Q: The target is a YqcC-like domain-containing protein.

Target sequence: MTSHSIILQRLAQLEQILRDHQLWQQSAPEPQALSSDQPFCLDTLHPLEWLQWVLIPRLAALVETGGELPANMAVTPYFEMALEPQLSVRPVLLVTLSQLDGLFAQESV

Starting minibinder: SEASRKRKYVEALGESYLNAIPLFADEAERGDEVRKAIRVFVKLFEEAYGEDSPVAREARRRYEEYKARGSFTLEDLEEFLRALLELIKREQ

Modelled complex:
């Protein structure tokens, strides 16, 4: 099993987690919100919106086109601090994000 | 405390963004986007550590250097974040 296929599995898990908690949005944010030039679209997107509409599609496209995987990618610290402490999805989401990050850290060194 | 939470947030944001740069390298290579990202972090460091803190002063000093040079590169963003995160470690 290649690291690309494991990445796709983790992305599918993230999607299913959001769906299971009724947090997977049916309609995309406005195009201007998606084209923010601030880190993580801090001015326009909730962290879960950034996950659904920016990160997941970007990684899926990279894998599907056979592009080079980024070295040392890690997004879990952002979500750990940015997600509300009482959000029911938080524990399972952070575990899955950590597993995704681990695929990049082990590969790069 | 609220101050400690804010500092942890800025540190986590910086660390994550630094490590996410390679995912968006083709988009983040535009100097204007780099400039705006650095500006956001300068403000975040100022709010978390105080405007007269060593961290905030160093952040502003680097931003003014890039501005005076007239260019902002992806390497500037990487060096900016690495240097400030390292400075934060030394100040603890």
């Amino acid at each position: 099993m290649t690291s690309h296929s494991i990445i796709l599995q983790r992305l599918a898990q993230l999607e299913q987690i959001l769906r299971d908690h009724q947090l997977w949005q049916q309609s995309a944010p406005e195009p201007q919100a998606l084209s923010s030039d601030q880190p993580f679209c801090l001015d326009t997107l909730h962290p879960l919106e950034w996950l659904q509409w920016v990160l997941i599609p970007r990684l899926a496209a990279l894998v599907e086109t056979g592009g080079e995987l980024p070295a040392n990618m890690a997004v879990t610290p952002y979500f750990e601090m940015a997600l509300e402490p009482q959000l029911s999805v938080r524990p399972v989401l952070l575990v899955t994000l950590s597993q995704l990050d681990g695929l990049f850290a082990q590969e790069s060194v | 405390s609220e101050a400690s939470r804010k500092r942890k947030y800025v540190e986590a944001l910086g660390e994550s963004y630094l490590n996410a740069i390679p995912l968006f390298a083709d988009e983040a290579e535009r100097g204007d986007e780099v400039r705006k990202a650095i500006r956001v972090f300068v403000k975040l460091f100022e709010e978390a550590y105080g405007e007269d803190s060593p961290v905030a002063r160093e952040a502003r000093r680097r931003y003014e250097e890039y501005k005076a040079r007239g260019s902002f590169t992806l390497e500037d963003l990487e060096e900016f974040l690495r240097a400030l995160l390292e400075l934060i470690k030394r100040e603890q």

A: All structures and binding outcomes here are computed predictions, not measurements.

Q: What does L77F do in the first trial?

A: Leu77, in the binder's fourth helix, has no consistent contact with the target. The variant ranks worse, so the starting design remains the parent. Phe77 makes no lasting contact either, yet binder Tyr9 loses target Ala82, and binder Asp26 loses its salt bridge to target Arg58. Any effect is presumably indirect.

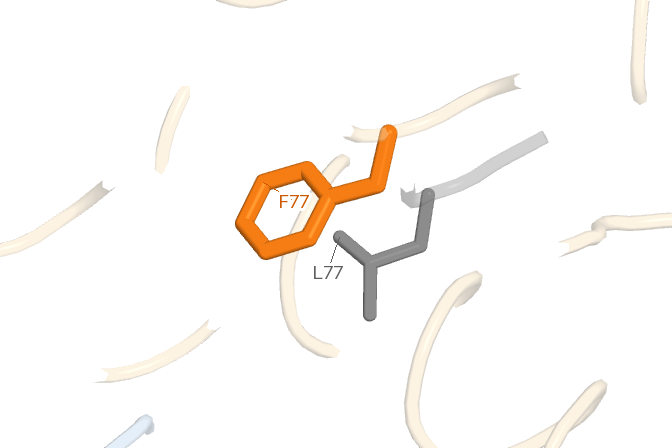
L77F, with the old side chain gray and the new one orange; target residues, blue in these close-ups, are too distant to appear here. In every panel, a dashed line is a polar contact in that particular model; the description keeps to bonds found in a majority of the models.

Q: What about Y17I?

A: Tyr17, in the binder's first helix, rests against target Pro39 and Phe40. Isoleucine makes a far poorer predicted binder, with no reliably modelled complex. A short, branched side chain probably cannot cover this target loop as the aromatic ring does.

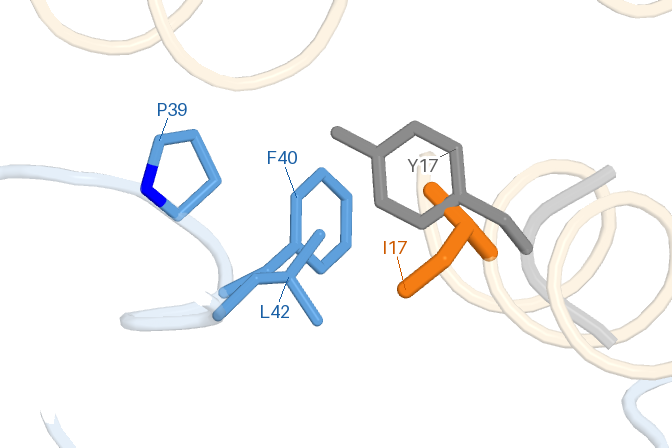
Y17I beside target Pro39, Phe40 and Leu42.

Q: How does A20S/E27D fare?

A: Binder Ala20 only grazes target Met73, as binder Glu27 does target Arg58. The modelled interface improves, and this design becomes the parent. Ser20 lightly touches target Phe40 and Met73, while Asp27 takes over the salt bridge to Arg58 from binder Asp26. The charge pair may be better placed, but neither substitution is tested alone.

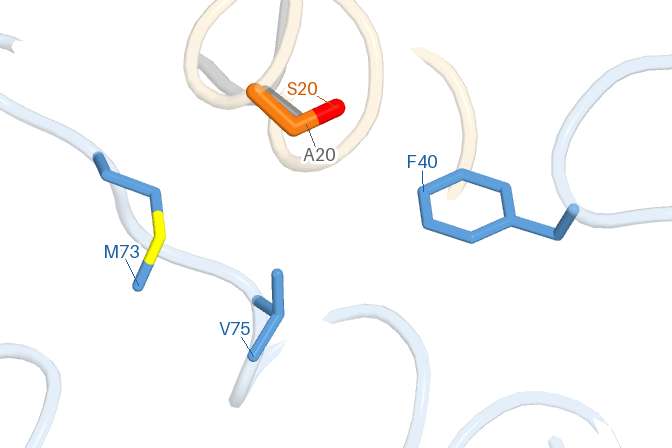
A20S near target Phe40, Met73 and Val75.

Q: And K8M/D27E?

A: Binder Lys8 lies against target Met81, and Asp27 pairs with target Arg58. Predicted affinity is essentially unchanged, so the parent stays. Met8 and Glu27 preserve those interactions. This suggests that position 8 mainly offers a hydrocarbon surface and that either acid can serve at 27.

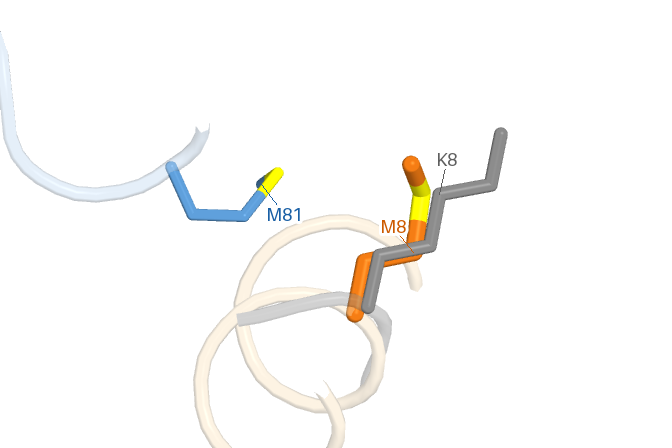
K8M next to target Met81.

Q: What happens with A12E/E86R?

A: Binder Ala12 sits against target Pro77 and Met81, whereas Glu86, in the fourth helix, has no regular target partner. The pair ranks worse. Glu12 keeps only Met81, and Arg86 gains no partner. Binder Leu13 and Ser20 pick up contacts, but Tyr9 and Ala37 lose target Ala82 and Pro39, respectively. A carboxylate probably suits this nonpolar patch poorly, though E86R may contribute.

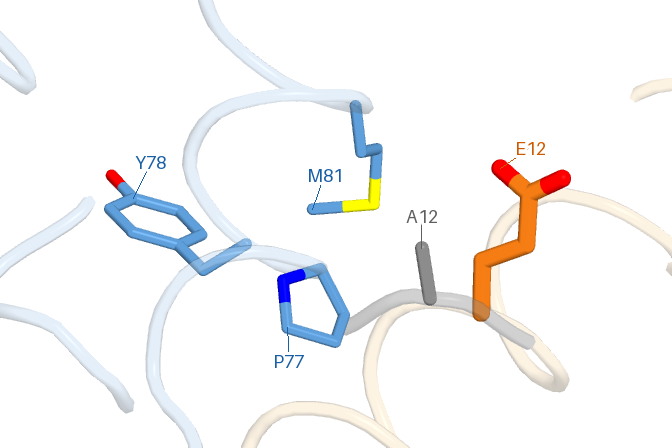
A12E with target Pro77, Tyr78 and Met81.

Q: What is predicted for V40H?

A: Val40, in the binder's second helix, contacts target Gln38 and Pro39. Histidine is predicted to be severely damaging. No dependable binding arrangement emerges, perhaps because the larger, polar ring does not fit against that loop.

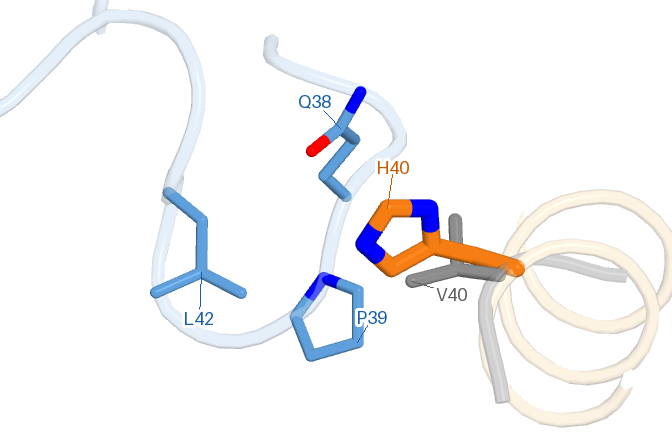
V40H beside target Gln38, Pro39 and Leu42.

Q: How about R5K/L23I?

A: Binder Arg5 brushes target Met81, while Leu23 nestles among target Arg58, Leu59 and Pro70. Predicted affinity is lower. Lys5 still only brushes Met81, and Ile23 keeps Leu59 but exchanges its other partners for target Met73. Binder Glu33 and Ala37 also lose target Asp37 and Pro39. Branching near the backbone may fit position 23 less well, although the two substitutions are not separated.

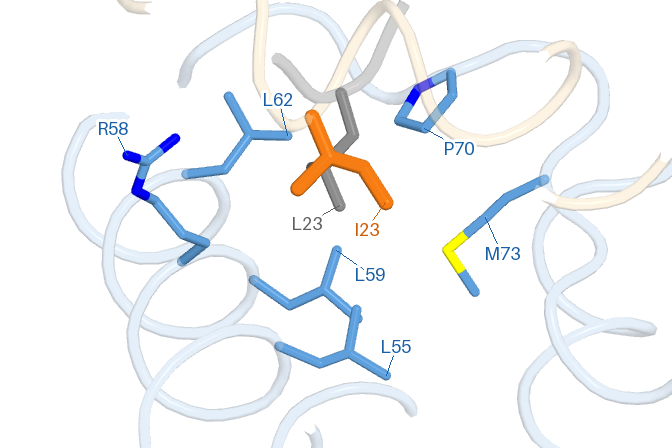
L23I among target residues including Arg58, Leu59, Pro70 and Met73.

Q: What does N19S do?

A: Binder Asn19 leans on target Met73. With serine, the design is a far better predicted binder and becomes the parent. Ser19 retains Met73 and hydrogen-bonds to the backbone of target Ala74. Binder Ser16 now bonds to that backbone too, and Ser20 and Leu23 settle against Met73. The shorter side chain seems to let the helix sit snugly on the loop while supplying a well-placed hydroxyl.

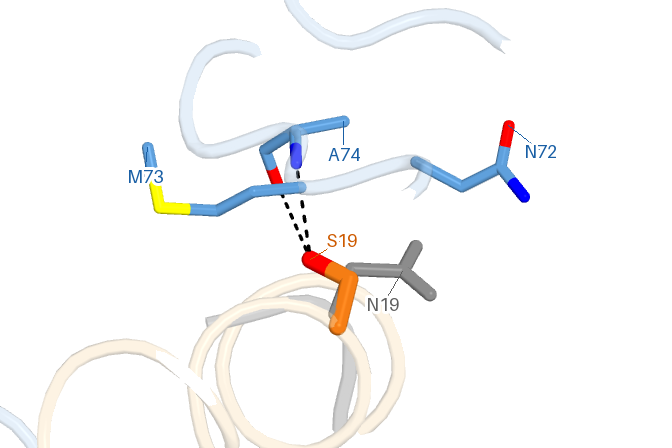
N19S alongside target Asn72, Met73 and Ala74.

Q: And S19V at the same position?

A: Ser19 has the Met73 contact and Ala74 hydrogen bond just described. The modelled interface deteriorates sharply, so serine stays. Val19 touches both target residues but cannot form the bond, and binder Ser16, Ser20 and Leu23 lose packing against target Val75, Met73 and Arg58, respectively. Taken with asparagine, this suggests that the site needs both small size and hydrogen bonding.

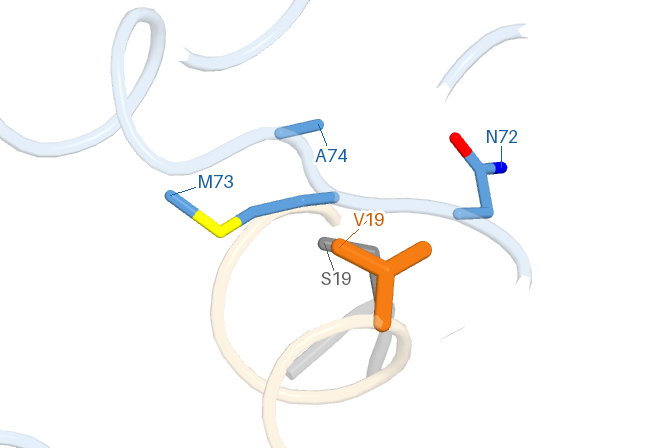
S19V alongside target Asn72, Met73 and Ala74.

Q: What follows from S16G?

A: Binder Ser16 fits among target Phe40, Val75 and Tyr78 and hydrogen-bonds to the backbones of Ala74 and Tyr78. Predicted affinity is much lower with glycine. Gly16 makes only glancing contacts, and although binder Ser19 and Pro22 gain some packing, Ala12, Ser20 and Leu23 lose some. The missing hydroxyl is the likely cause, and glycine may also loosen the helix.

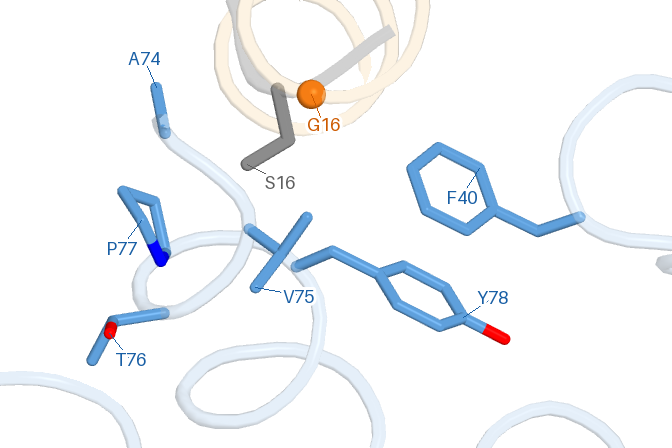
S16G amid target residues including Phe40, Ala74, Val75 and Tyr78.

Q: Where does P22F/F41Y rank?

A: Binder Pro22 just reaches target Pro70, and binder Phe41 rests on target Pro39. The pair ranks far worse. The complex is too uncertain to assign new contacts. Both substitutions add bulk, so crowding is plausible, but either could be responsible.

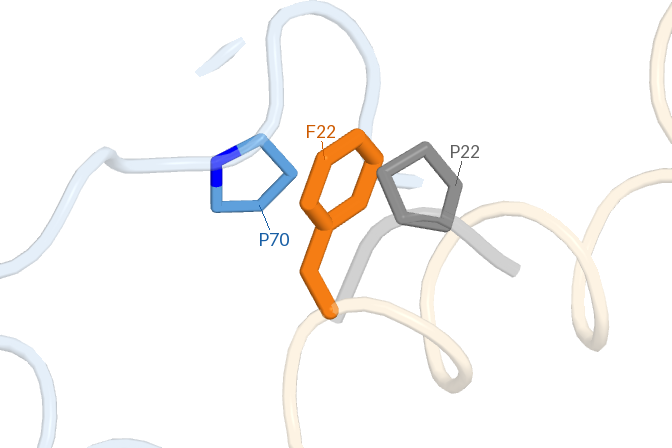
P22F near target Pro70.

Q: What about S4E/Y9F?

A: Binder Ser4 has no persistent target contact, while Tyr9 meets target Met81 and Ala82. The pair is predicted to be tolerated, with no clear gain, and the parent is retained. Glu4 finds no partner, whereas Phe9 adds target Leu42 and Tyr78 to the existing contacts. The tyrosine hydroxyl appears dispensable.

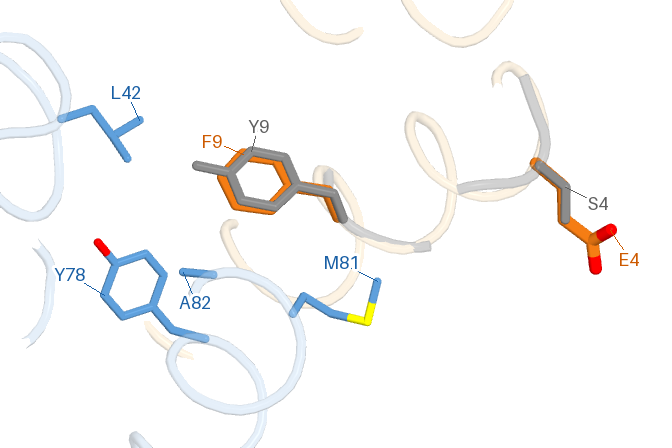
S4E/Y9F with target Leu42, Tyr78, Met81 and Ala82.

Q: How does A37V/V40A turn out?

A: In the binder's second helix, Ala37 contacts target Pro39, and Val40 contacts target Gln38 and Pro39. The combination is predicted to be advantageous and is carried forward. Val37 only skims target Asp37 and Ala40 keeps just Gln38, but binder Leu13 gains Pro39 and Pro22 closes on target Pro70. Less bulk at binder position 40 may let the first helix seat better, which would fit the histidine result, though neither substitution can be credited alone.

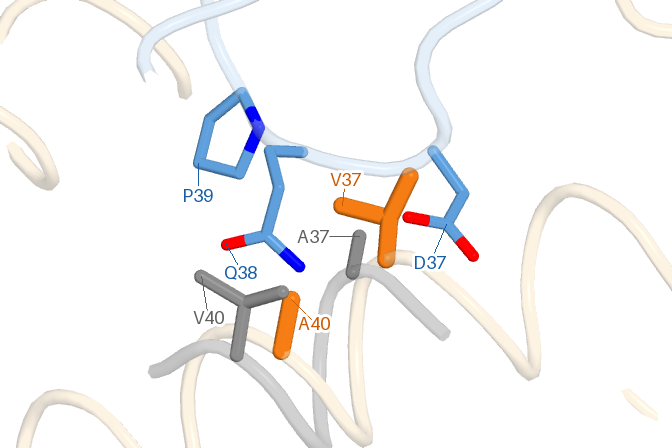
A37V/V40A beside target Asp37, Gln38 and Pro39.

Q: What happens with L13A/F41L?

A: Binder Leu13 spans target Pro39, Phe40, Leu42 and Tyr78, and binder Phe41 also covers Pro39. The variant is a much poorer predicted binder. Ala13 reaches only target Met81, and Leu41 has no stable target contact. Shrinking both side chains probably strips hydrophobic cover from the loop, with each one's share unknown.

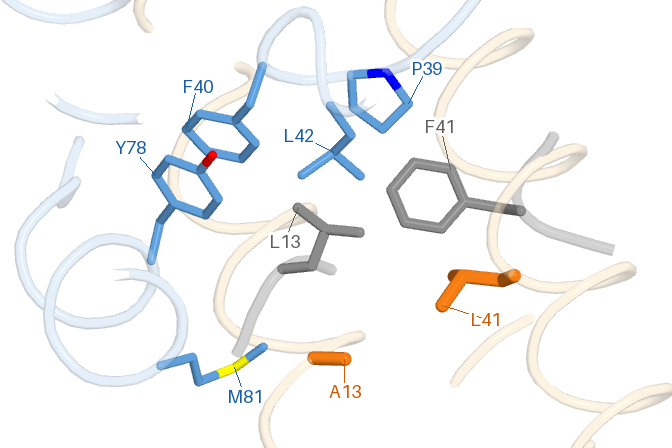
L13A/F41L with target Pro39, Phe40, Leu42, Tyr78 and Met81.

Q: And A12L/P22S?

A: Binder Ala12 lies against target Pro77 and Met81, and Pro22 against target Pro70. The modelled interface deteriorates greatly. Ser22 keeps Pro70, but Leu12 loses Pro77. Binder Ser19 and Ser20 gain interactions with target Ala74, yet Leu13 loses target Pro39, and Ser16 loses target Val75 and its bond to the Tyr78 backbone. As with glutamate, a larger residue at 12 may displace the helix, although P22S could also matter.

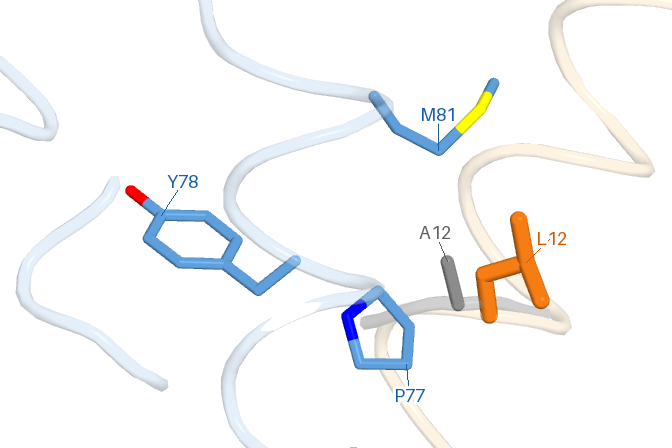
A12L with target Pro77, Tyr78 and Met81.

Q: What does Y9F/D26E give?

A: Binder Tyr9 contacts target Met81 and Ala82, and Asp26 is only marginally in touch with target Arg58. The design ranks about level with the parent and is not adopted. Phe9 again adds target Leu42 and Tyr78, while Glu26 has no regular partner. With binder Asp27 engaging Arg58, position 26 seems to contribute little.

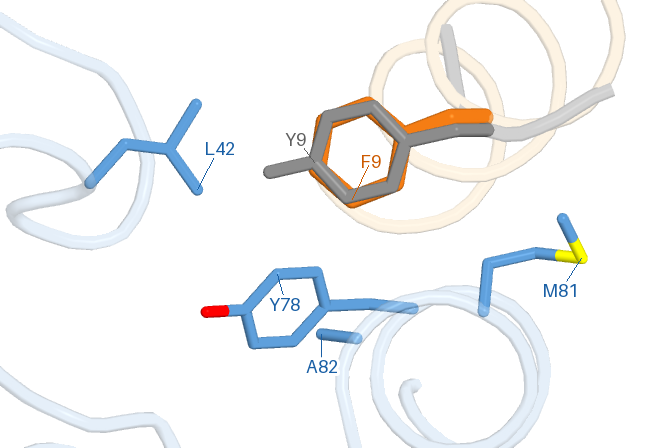
Y9F near target Leu42, Tyr78, Met81 and Ala82.

Q: And Y9F by itself?

A: Tyr9 starts from the same contacts with target Met81 and Ala82. Predicted affinity hardly moves, and tyrosine stays. Phe9 extends to target Leu42 and Tyr78 as before, so either ring appears adequate, and added contacts need not bring a predicted gain.

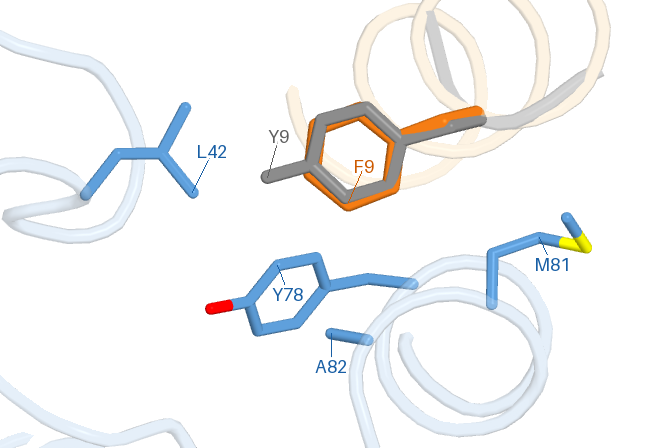
Y9F with target Leu42, Tyr78, Met81 and Ala82.

Q: Which design is best overall?

A: It carries N19S/A20S/E27D/A37V/V40A. It is a far better predicted binder than the starting design, and its interface is modelled with confidence.

Final sequence: SEASRKRKYVEALGESYLSSIPLFADDAERGDEVRKVIRAFVKLFEEAYGEDSPVAREARRRYEEYKARGSFTLEDLEEFLRALLELIKREQ

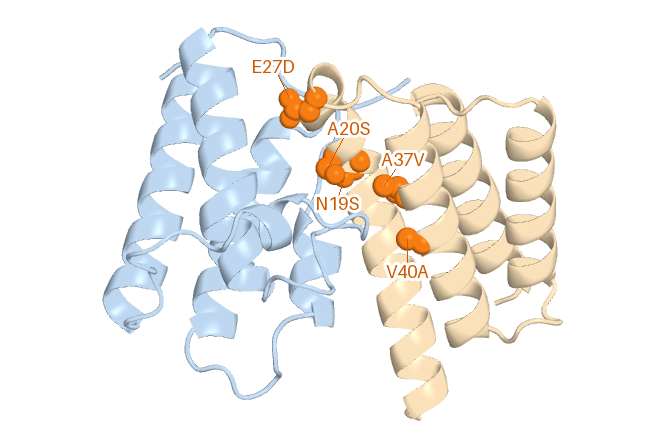
The final complex, with the target pale blue, the binder pale orange and side chains that differ from the start as orange spheres.

Q: What does this target want from a binder?

A: The predictions favor an interface carried mainly by the binder's first helix, with serines at 16 and 19 bonding to the target backbone at Ala74 and, for Ser16, Tyr78. Around them they favor hydrophobic cover: binder Leu13 and Tyr17 on target Pro39 and Phe40, helped by binder Phe41 on Pro39, and binder Leu23 on target Arg58, Leu59 and Met73. Binder Phe24, never varied, lies against target Trp50, Val54 and Arg58. An acid at binder position 27 pairs with Arg58, and tyrosine or phenylalanine at 9 covers target Met81 and Ala82.

They also favor small residues where the chains appear to come close, with alanine at binder position 12 and, alongside Val37, at 40. They disfavor losing the hydroxyl at 16 or 19, isoleucine at 17 and histidine at 40. On the less certain evidence of paired substitutions, they also argue against enlarging position 12, isoleucine at 23, shrinking 13 and 41 together, or enlarging 22 and 41 together.